Researcher: Let's start with the surface. The target is a DUF6916 family protein from Paenibacillus barengoltzii, possibly one domain of it, and the binder is a nanobody. The nanobody covers a mostly greasy face built from neighbouring strands, with tryptophans at one end and a few charged residues around it. Here are the two chains, each numbered sequentially from its first residue.
Target: MSKQWGYTTAREWIGDSVLVHPEGEEALSLRLVKVIDKGAAGPYEQFSLLFSGAVDRFLRQGLYRVEHPSVGSALWMLVPVGQDEDGYVYEAAFSISKTAESSKREEKRV
Starting nanobody: QVQLQESGGGLVQPGGSLRLSCAASGLIFSINVMGWFRQAPGKEREFVAMITSGGDITDYADSVKGRFTISRDNGKNTVYLQMDSLKPEDTAVYYCAASTQLNGFYGSEGFYSSWGQGTQVTVSS

Folding the sequences together gives this model.
């Protein structure tokens, strides 16, 4: 089943925690604190997710397996971009096809 | 842009092994993730395994963990699925998939932009 997601869906996740699985290391929890609209680029919508947490652990820039408790597992490139009172802040940037975000179900006949 | 061709399917007894191959051609340098999906008769296509182009990240569906291993061969543009301890419930058409996206929910079909035609795996006594 194709999962419909994008900027609007991601905003519903603000406040949720995700579990990041660095290879060979303990998992750590980060919290989605902000979703930044970057606008549209042709058939793609662009946005960023900002995550915060883990005051005592730093994740270097890299691709990580990330688990959202209600949505599932994903690959997200996390880039450290700052700090706040809860720890380091990371950005995950996305460019998602609007066709993949709309509904795959109306394409049954084609 | 990217063409994928699976091979290695067949008939095998329970407890047996098969190795599937997926050869990629075309704009292969744009591929960031390769995956395997399967579809049993009357069921939706489901995620089996994924591997990043660097080979450093893999994941598996719970139903195949410990029995299946995804790998890639540097320089051959080929991804493999080693399937051990096969069970009748593994019977399905297995599809290779490729994504040019770095980020996304890799268990979702929509993450992948290119698909092979599939190879049948039948596990029967």
């Amino acid at each position: 089943m194709s999962k419909q997601w994008g900027y609007t869906t991601a905003r519903e996740w603000i406040g949720d925690s995700v579990l990041v699985h660095p290879e060979g290391e303990e998992a750590l929890s980060l919290r989605l604190v902000k979703v930044i609209d970057k606008g549209a680029a042709g058939p793609y919508e662009q946005f960023s997710l900002l995550f915060s947490g883990a005051v005592d652990r730093f994740l270097r820039q890299g691709l990580y397996r990330v688990e959202h408790p209600s949505v599932g597992s994903a690959l997200w490139m996390l880039v450290p971009v700052g700090q706040d009172e809860d720890g380091y802040v990371y950005e995950a940037a996305f460019s998602i096809s609007k066709t993949a975000e709309s509904s795959k179900r109306e394409e049954k006949r084609v | 842009q990217v063409q994928l061709q699976e091979s290695g399917g067949g008939l095998v007894q329970p407890g047996g092994s098969l190795r599937l191959s997926c050869a990629a051609s075309g704009l292969i340098f744009s591929i960031n993730v390769m995956g395997w999906f399967r579809q049993a008769p009357g069921k939706e296509r489901e995620f089996v395994a994924m591997i990043t182009s660097g080979g450093d990240i893999t994941d598996y569906a719970d139903s195949v963990k410990g029995r299946f291993t995804i790998s890639r061969d540097n320089g051959k543009n080929t991804v493999y699925l080693q399937m051990d301890s096969l069970k009748p419930e593994d019977t399905a058409v297995y599809y290779c998939a490729a994504s040019t996206q770095l980020n996304g929910f890799y268990g979702s079909e929509g993450f992948y932009s290119s698909w092979g035609q599939g190879t049948q795996v039948t596990v029967s006594s």
What holds them together?

Modeller: Two loops, CDR2 and CDR3. In CDR2, the binder's M50 and T52 rest on the target's L75, I57 covers L63 and L75, and D59 forms a salt bridge with R65. In CDR3, L102 meets L63 and M77, N103 sits by W76 and F94, and the backbone of G104 hydrogen-bonds to the backbone of L75. F105 fills a pocket lined by W5, W13, V71, G72, A74 and W76, while Y106 lies along R65, S73, A74 and L75. Nobody has measured binding here: the structures and the effects I describe all come out of a structure prediction model.

Researcher: Then take the first round, N103→Q in CDR3. Both side chains end in an amide, but glutamine is longer. What happens?

Modeller: It ranks far better and becomes the incumbent. N103 touches W76 and F94, and its side chain hydrogen-bonds to the backbone of M77 and A93. Q103 keeps all of that and also reaches the side chain of M77. The likely reason is that the extra length adds greasy contact without giving up the polar one. Elsewhere, the binder's D56 now sits near the target's E23, two negative charges close together.

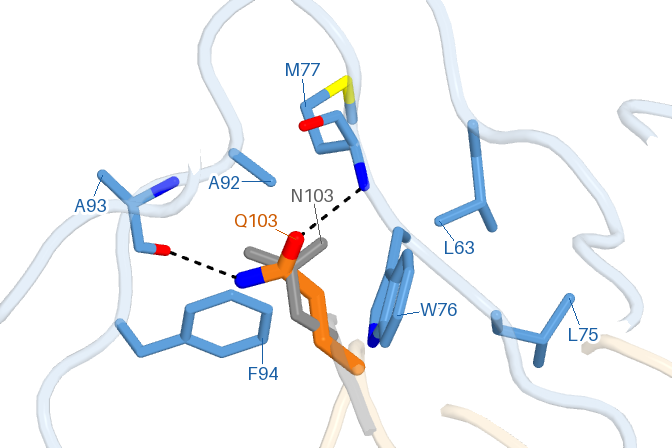
The N103→Q mutation, with the old side chain in gray, the new one in orange and target residues including W76, M77, A93 and F94 in blue. The close-ups each come from a single predicted structure, whose polar contacts are dashed; some don't hold up in repeat predictions, and the text doesn't count them.

Researcher: The next round changes four positions: T52→S and D59→L in CDR2, F105→W and Y106→K in CDR3.

Modeller: That set ranks far worse, so the incumbent stays. The model no longer settles on a placement for the complex, and the new contacts can't be read. At stake are T52's contact with L75, D59's salt bridge with R65, F105's pocket and Y106's contacts from R65 to L75. Losing the charge pair may contribute, but four mutations together can't be told apart.

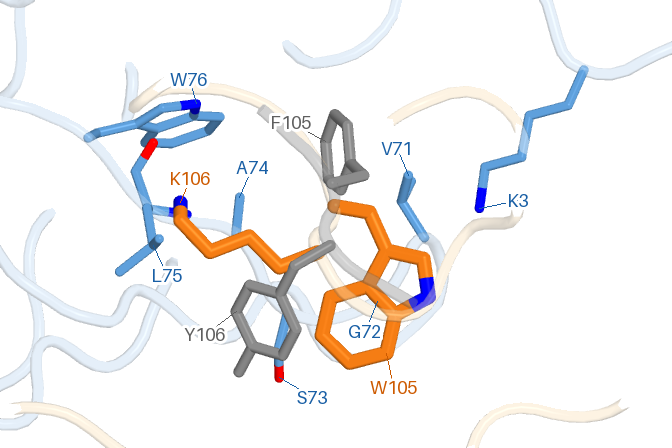
F105→W and Y106→K laid onto the earlier design's pose, near target residues V71, S73, A74, L75 and W76.

Researcher: What about D59 alone, as D59→W?

Modeller: It is a far poorer predicted binder, and the incumbent holds. D59 pairs its negative charge with the positive R65 of the target. Tryptophan is large and uncharged, so it can't replace that salt bridge, which probably explains much of the loss. The model finds no reliable pose for the variant.

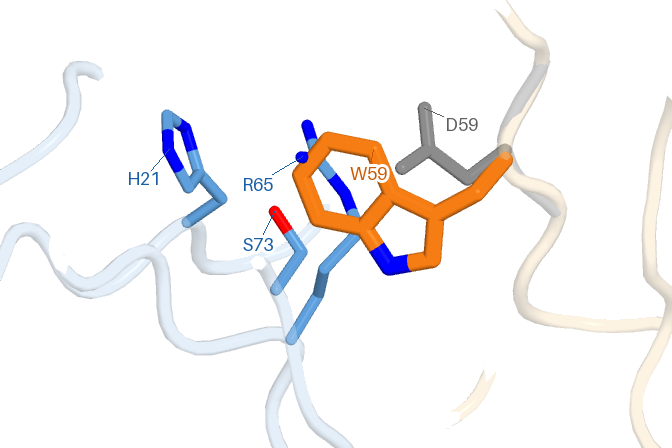
D59→W laid onto the earlier design's pose, with target residues H21, R65 and S73.

Researcher: Another group, then: I57→L in CDR2, with L102→F, F105→I and Y106→W in CDR3. Every new side chain is still greasy or aromatic.

Modeller: Binding is predicted to diminish greatly, and the group is dropped. Before the change, I57 covers L63 and L75, L102 touches L63, F105 fills the tryptophan-lined pocket and Y106 lies along R65 to L75. Afterwards the placement is too uncertain to compare. Perhaps matching the greasy character is not enough when several shapes change at once, but the round doesn't show which one matters.

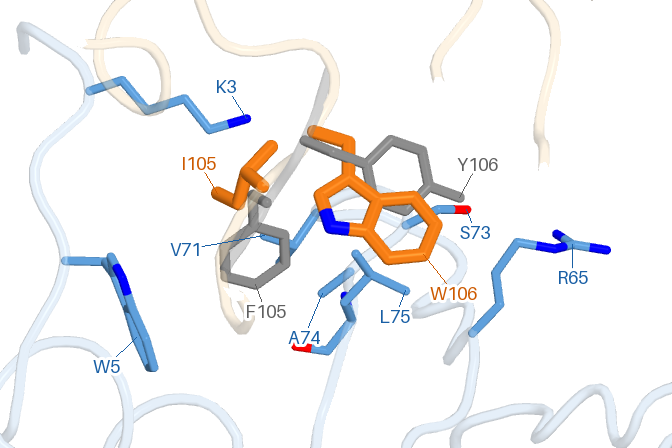
F105→I and Y106→W laid onto the earlier design's pose, near target residues W5, R65, V71, A74 and L75.

Researcher: Back to one position: D59→R, which reverses the charge.

Modeller: It ranks far worse, and the incumbent is unchanged. Where D59 attracts the target's R65, R59 brings a second positive charge to the same spot. Repulsion is the natural inference, though the model gives no dependable pose to confirm it.

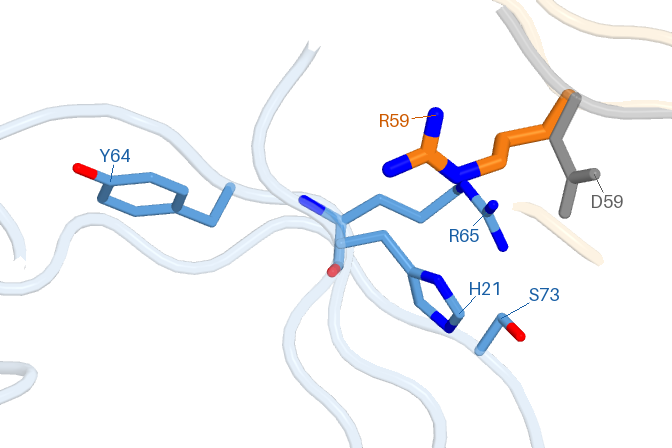
D59→R laid onto the earlier design's pose, with target residues H21, Y64, R65 and S73.

Researcher: And M50→Y, at the start of CDR2?

Modeller: Far worse again, so M50 stays. Methionine is a slim, flexible, greasy side chain resting on the target's L75. Tyrosine is bulkier and more rigid, and may not fit in the same space. That is only a guess, because the variant has no trustworthy placement.

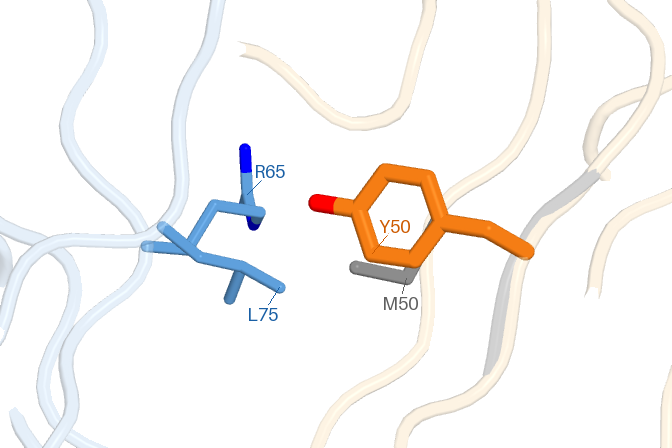
M50→Y laid onto the earlier design's pose, with target residues R65 and L75.

Researcher: Now F105→W by itself, one aromatic ring for a larger one.

Modeller: This is a poorer predicted binder, by a plain margin rather than a huge one, and F105 remains. The pose survives: W105 keeps every contact F105 has, with W5, W13, V71, G72, A74 and W76, and adds H68 and S73. More contacts don't bring a better ranking here. Perhaps the larger ring fits the pocket less comfortably, though the contacts alone don't show it.

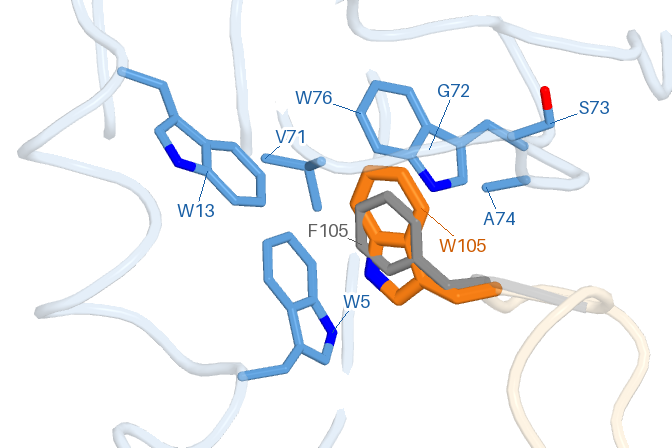
The F105→W mutation, with target residues W5, W13, V71, G72, A74 and W76.

Researcher: D56 in CDR2 sits close to the target's E23. What does D56→N do?

Modeller: It ranks better and is carried forward as the new incumbent. D56 and E23 are both negative. N56 is nearly the same size but uncharged, and only grazes E23. Relief from repulsion is the simplest explanation.

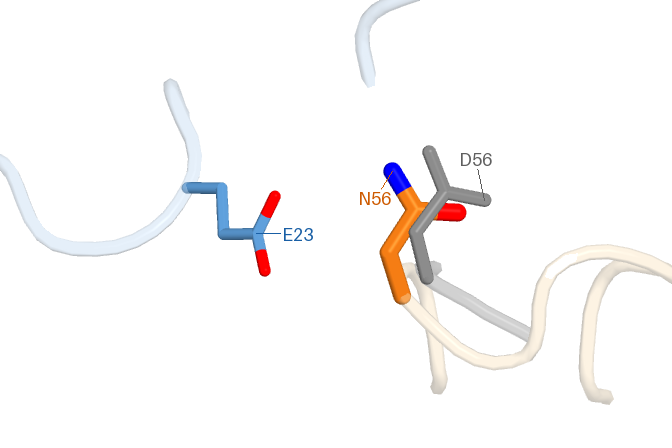
The D56→N mutation beside target residue E23.

Researcher: F105 again, this time F105→L, which stays greasy but loses the ring.

Modeller: That is predicted to diminish binding severely, and the mutation is not kept. L105 still touches V71 and A74 and picks up K3, but it loses W5, W13, G72 and W76. The smaller side chain, with no aromatic ring, probably can't fill a pocket lined with tryptophans.

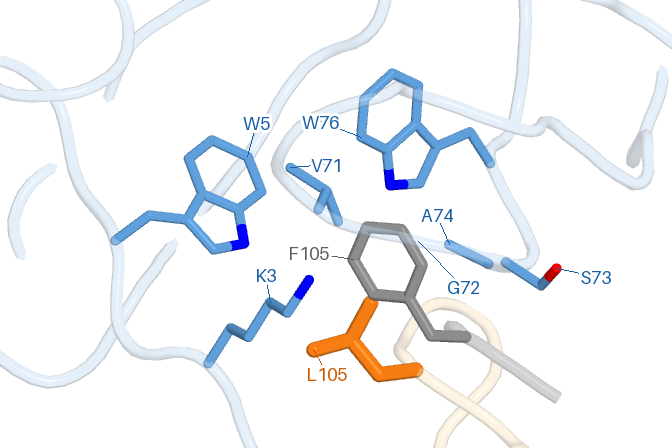
The F105→L mutation, with target residues K3, W5, V71, A74 and W76.

Researcher: Next come I57→N and D59→F in CDR2, with L102→D and G104→D in CDR3.

Modeller: The combination ranks far worse and is set aside. In the incumbent, I57 lies against L63, R65 and L75, L102 against L63, D59 pairs with R65, and G104 makes its backbone hydrogen bond to L75. The mutations put polar or charged groups against leucines and remove the salt bridge, both plausible costs. With no confident pose, their shares stay unknown.

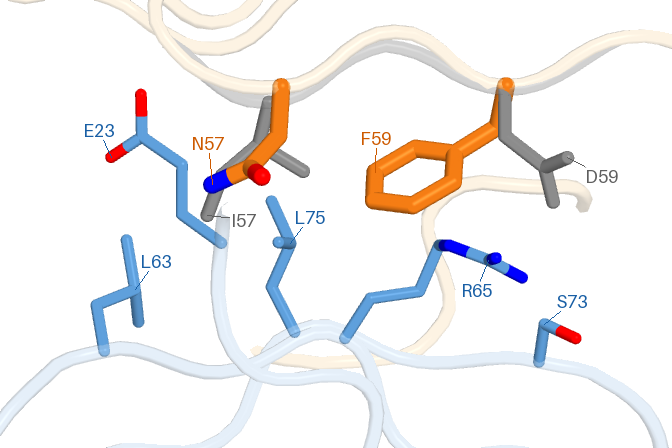
I57→N and D59→F laid onto the earlier design's pose, near target residues E23, L63, R65 and L75.

Researcher: What if position 103 goes back, Q103→N, in the current incumbent?

Modeller: It falls far behind, so Q103 stays. N103 keeps the side-chain hydrogen bonds to the backbone of M77 and A93, and still meets W76 and F94. What disappears is the contact with the side chain of M77. This mirrors the first round and again suggests that the longer side chain matters.

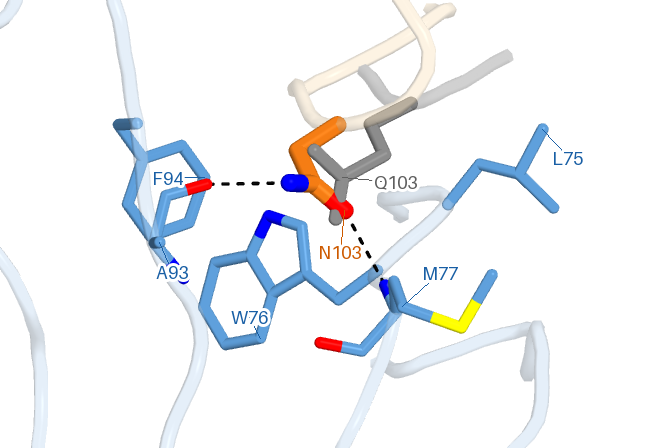
The Q103→N mutation, with target residues W76, M77, A93 and F94.

Researcher: Four in CDR3 now: L102→I, G104→S, F105→L and S108→R.

Modeller: Far worse, and the incumbent carries on. L102 touches L63, G104 bonds to L75 through its backbone, F105 fills its pocket and S108 just brushes the target's S2. None of the replacements has a reliable position. F105→L is already very costly alone, so it may weigh heavily here, but the other three can't be judged.

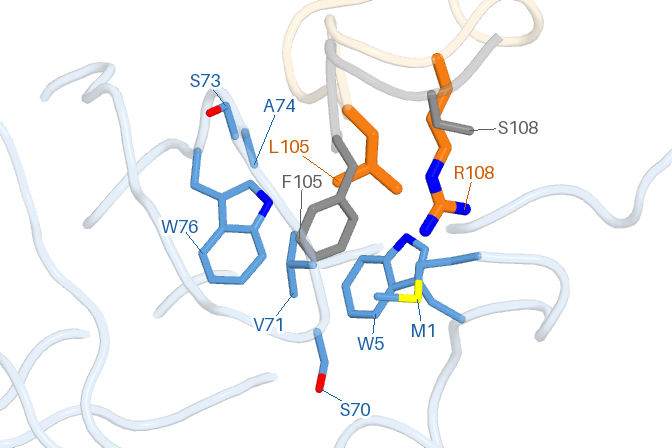
F105→L and S108→R, with target residues M1, W5, V71, A74 and W76.

Researcher: And N56→H in CDR2 with G104→L, F105→T and E109→Y in CDR3?

Modeller: This set is also a far poorer predicted binder and goes no further. N56 and E109 make only marginal contacts, with E23 and S2, whereas G104 and F105 sit at the heart of the interface. Threonine is small and has no ring, so the pocket is probably left underfilled. The pose is lost, and the round can't apportion the damage.

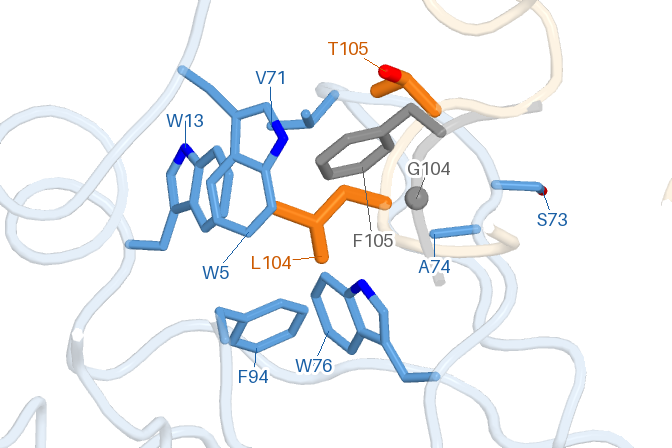
G104→L and F105→T laid onto the earlier design's pose, near target residues W5, W13, V71, A74 and W76.

Researcher: F111→Y, further along CDR3, adds just a hydroxyl.

Modeller: The ranking hardly moves, and the incumbent stays as it is. F111 has no steady contact with the target, and Y111 only skims L75. So little contact on either side fits so little change.

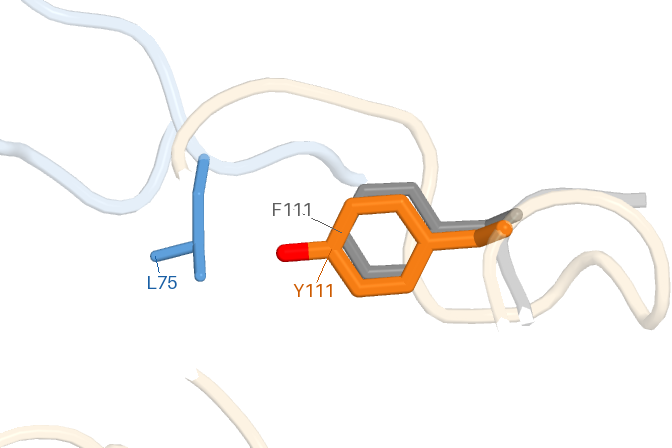
The F111→Y mutation near target residue L75.

Researcher: T58→G, then, between I57 and D59?

Modeller: It ranks worse, so T58 stays. Both T58 and G58 come only marginally near R65, so the contacts don't explain the drop.

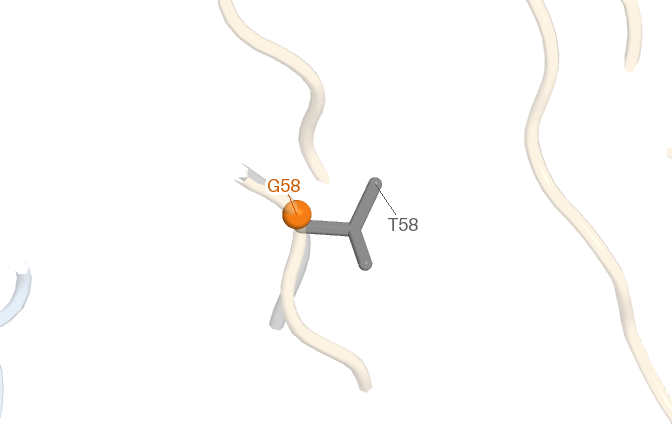
The T58→G mutation, with no target residue close enough to be drawn.

Researcher: Now a wider set: F29→S in CDR1, G55→Y in CDR2, and S108→D with F111→Y in CDR3.

Modeller: Together they are predicted to boost binding, and all four enter the new incumbent. G55 touches nothing on the target, while Y55 lies against L63. S108 brushes S2, and D108 instead comes near K3, a positive residue. Y111 skims L75, and position 29 has no steady contact before or after. The new aromatic contact at 55 may help, but only F111→Y has been seen alone, where it changes little. The credit belongs to the group.

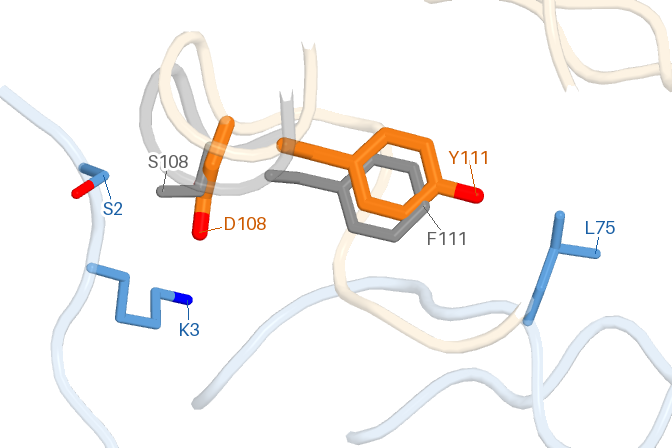
S108→D and F111→Y, with target residues S2, K3 and L75.

Researcher: What about Y55→G, Q103→V, Y106→F and G107→R on top of that?

Modeller: Far worse, and the incumbent keeps its place. G55 gives up L63. V103 still meets W76 and F94 but loses M77 and both hydrogen bonds, as a valine side chain has no polar group to make them. F106 keeps Y106's contacts, and position 107 barely meets S73 either way. The losses at 103 and 55 are the visible ones, though the round doesn't separate them.

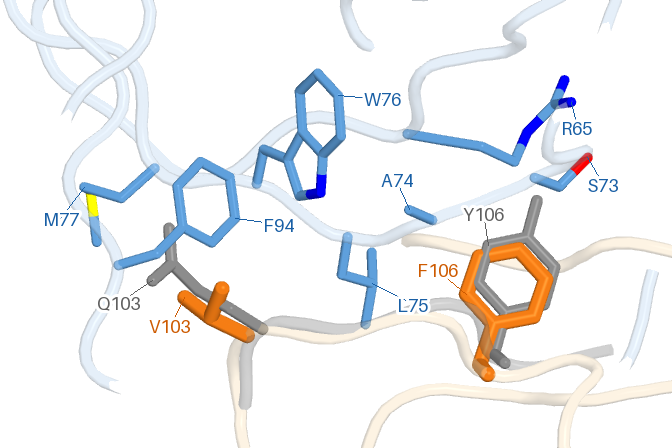
Q103→V and Y106→F, with target residues R65, L75, W76, M77 and F94.

Researcher: G104→L alone?

Modeller: It ranks far worse and is rejected. L104 keeps the backbone hydrogen bond to L75 and even adds side-chain contact with it, but the neighbouring L102 loses L63. The added bulk may disturb the loop around it.

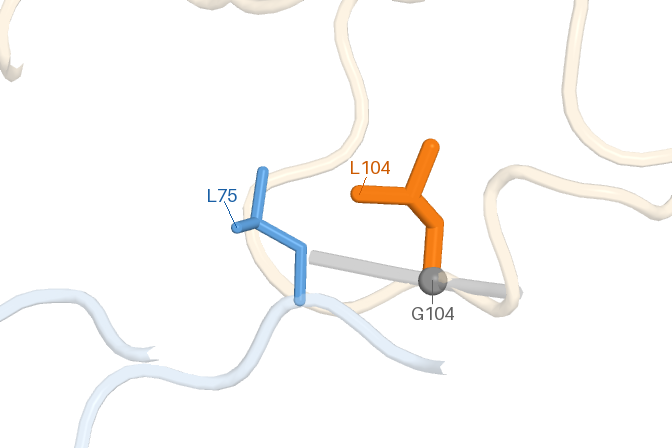
The G104→L mutation beside target residue L75.

Researcher: One more group: N56→S, L102→Y, G104→V and F105→W.

Modeller: That is a far poorer predicted binder, and the incumbent stands. The contacts look healthy: Y102 keeps L63, V104 keeps its backbone bond, W105 adds H68 and S73, and Q103 and Y106 gain backbone bonds to L75 and S73. Only the faint touch on E23 goes. Contacts therefore don't explain the fall, although F105→W alone already ranks worse.

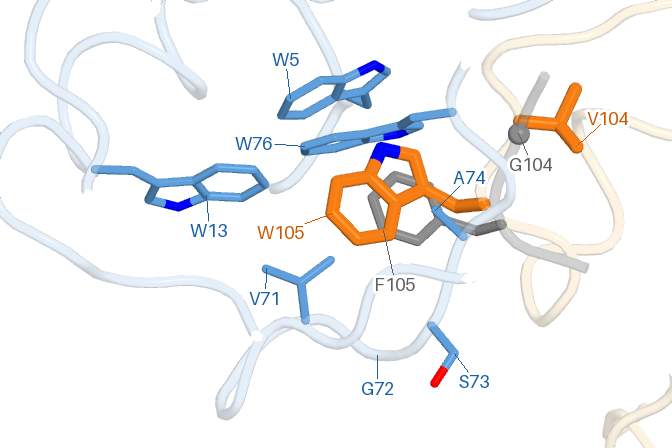
G104→V and F105→W, with target residues W5, W13, V71, A74 and W76.

Researcher: So which design comes out on top, and how does it differ from the start?

Modeller: The last incumbent does, ranking far better than the start, with a confident predicted interface. It carries F29→S, G55→Y, D56→N, N103→Q, S108→D and F111→Y.
Best design: QVQLQESGGGLVQPGGSLRLSCAASGLISSINVMGWFRQAPGKEREFVAMITSGYNITDYADSVKGRFTISRDNGKNTVYLQMDSLKPEDTAVYYCAASTQLQGFYGDEGYYSSWGQGTQVTVSS

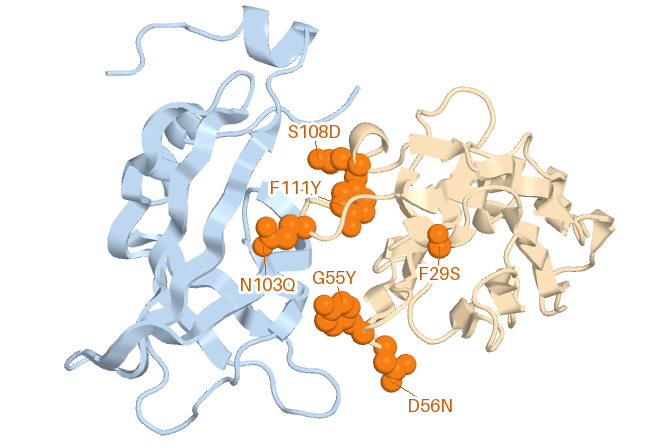
The whole final complex, with the target in pale blue, the binder in pale orange and the side chains that differ from the start as orange spheres.

Researcher: What does this target want from a binder?

Modeller: The predictions favor an acid at 59, facing R65: tryptophan and arginine each fail badly there alone, and leucine and phenylalanine fail within groups. At 105 they favor phenylalanine in the tryptophan-lined pocket. Tryptophan is worse and leucine far worse, while isoleucine and threonine appear only in losing groups. Position 103 favors a long amide that reaches M77 and bonds to the backbone of M77 and A93; asparagine is too short, and valine, tried only in a group, loses the bonds.

Position 104 favors glycine, since leucine alone is very costly even with the backbone bond intact. M50 suits L75 better than tyrosine does. Near E23, an uncharged asparagine at 56 is preferred to an acid. T58 is better kept than cut to glycine, for reasons the contacts don't show.

Other lessons are looser. I57 and L102 offer greasy contact to L63, and I57 to L75 as well, but their replacements, like those of T52 and Y106, are tried only in groups. Y55 looks useful against L63, yet it arrives with other mutations. What the predictions warn against is losing the charge pair with R65, placing an acid near E23, adding bulk at 104, and assuming that more contacts mean a better binder.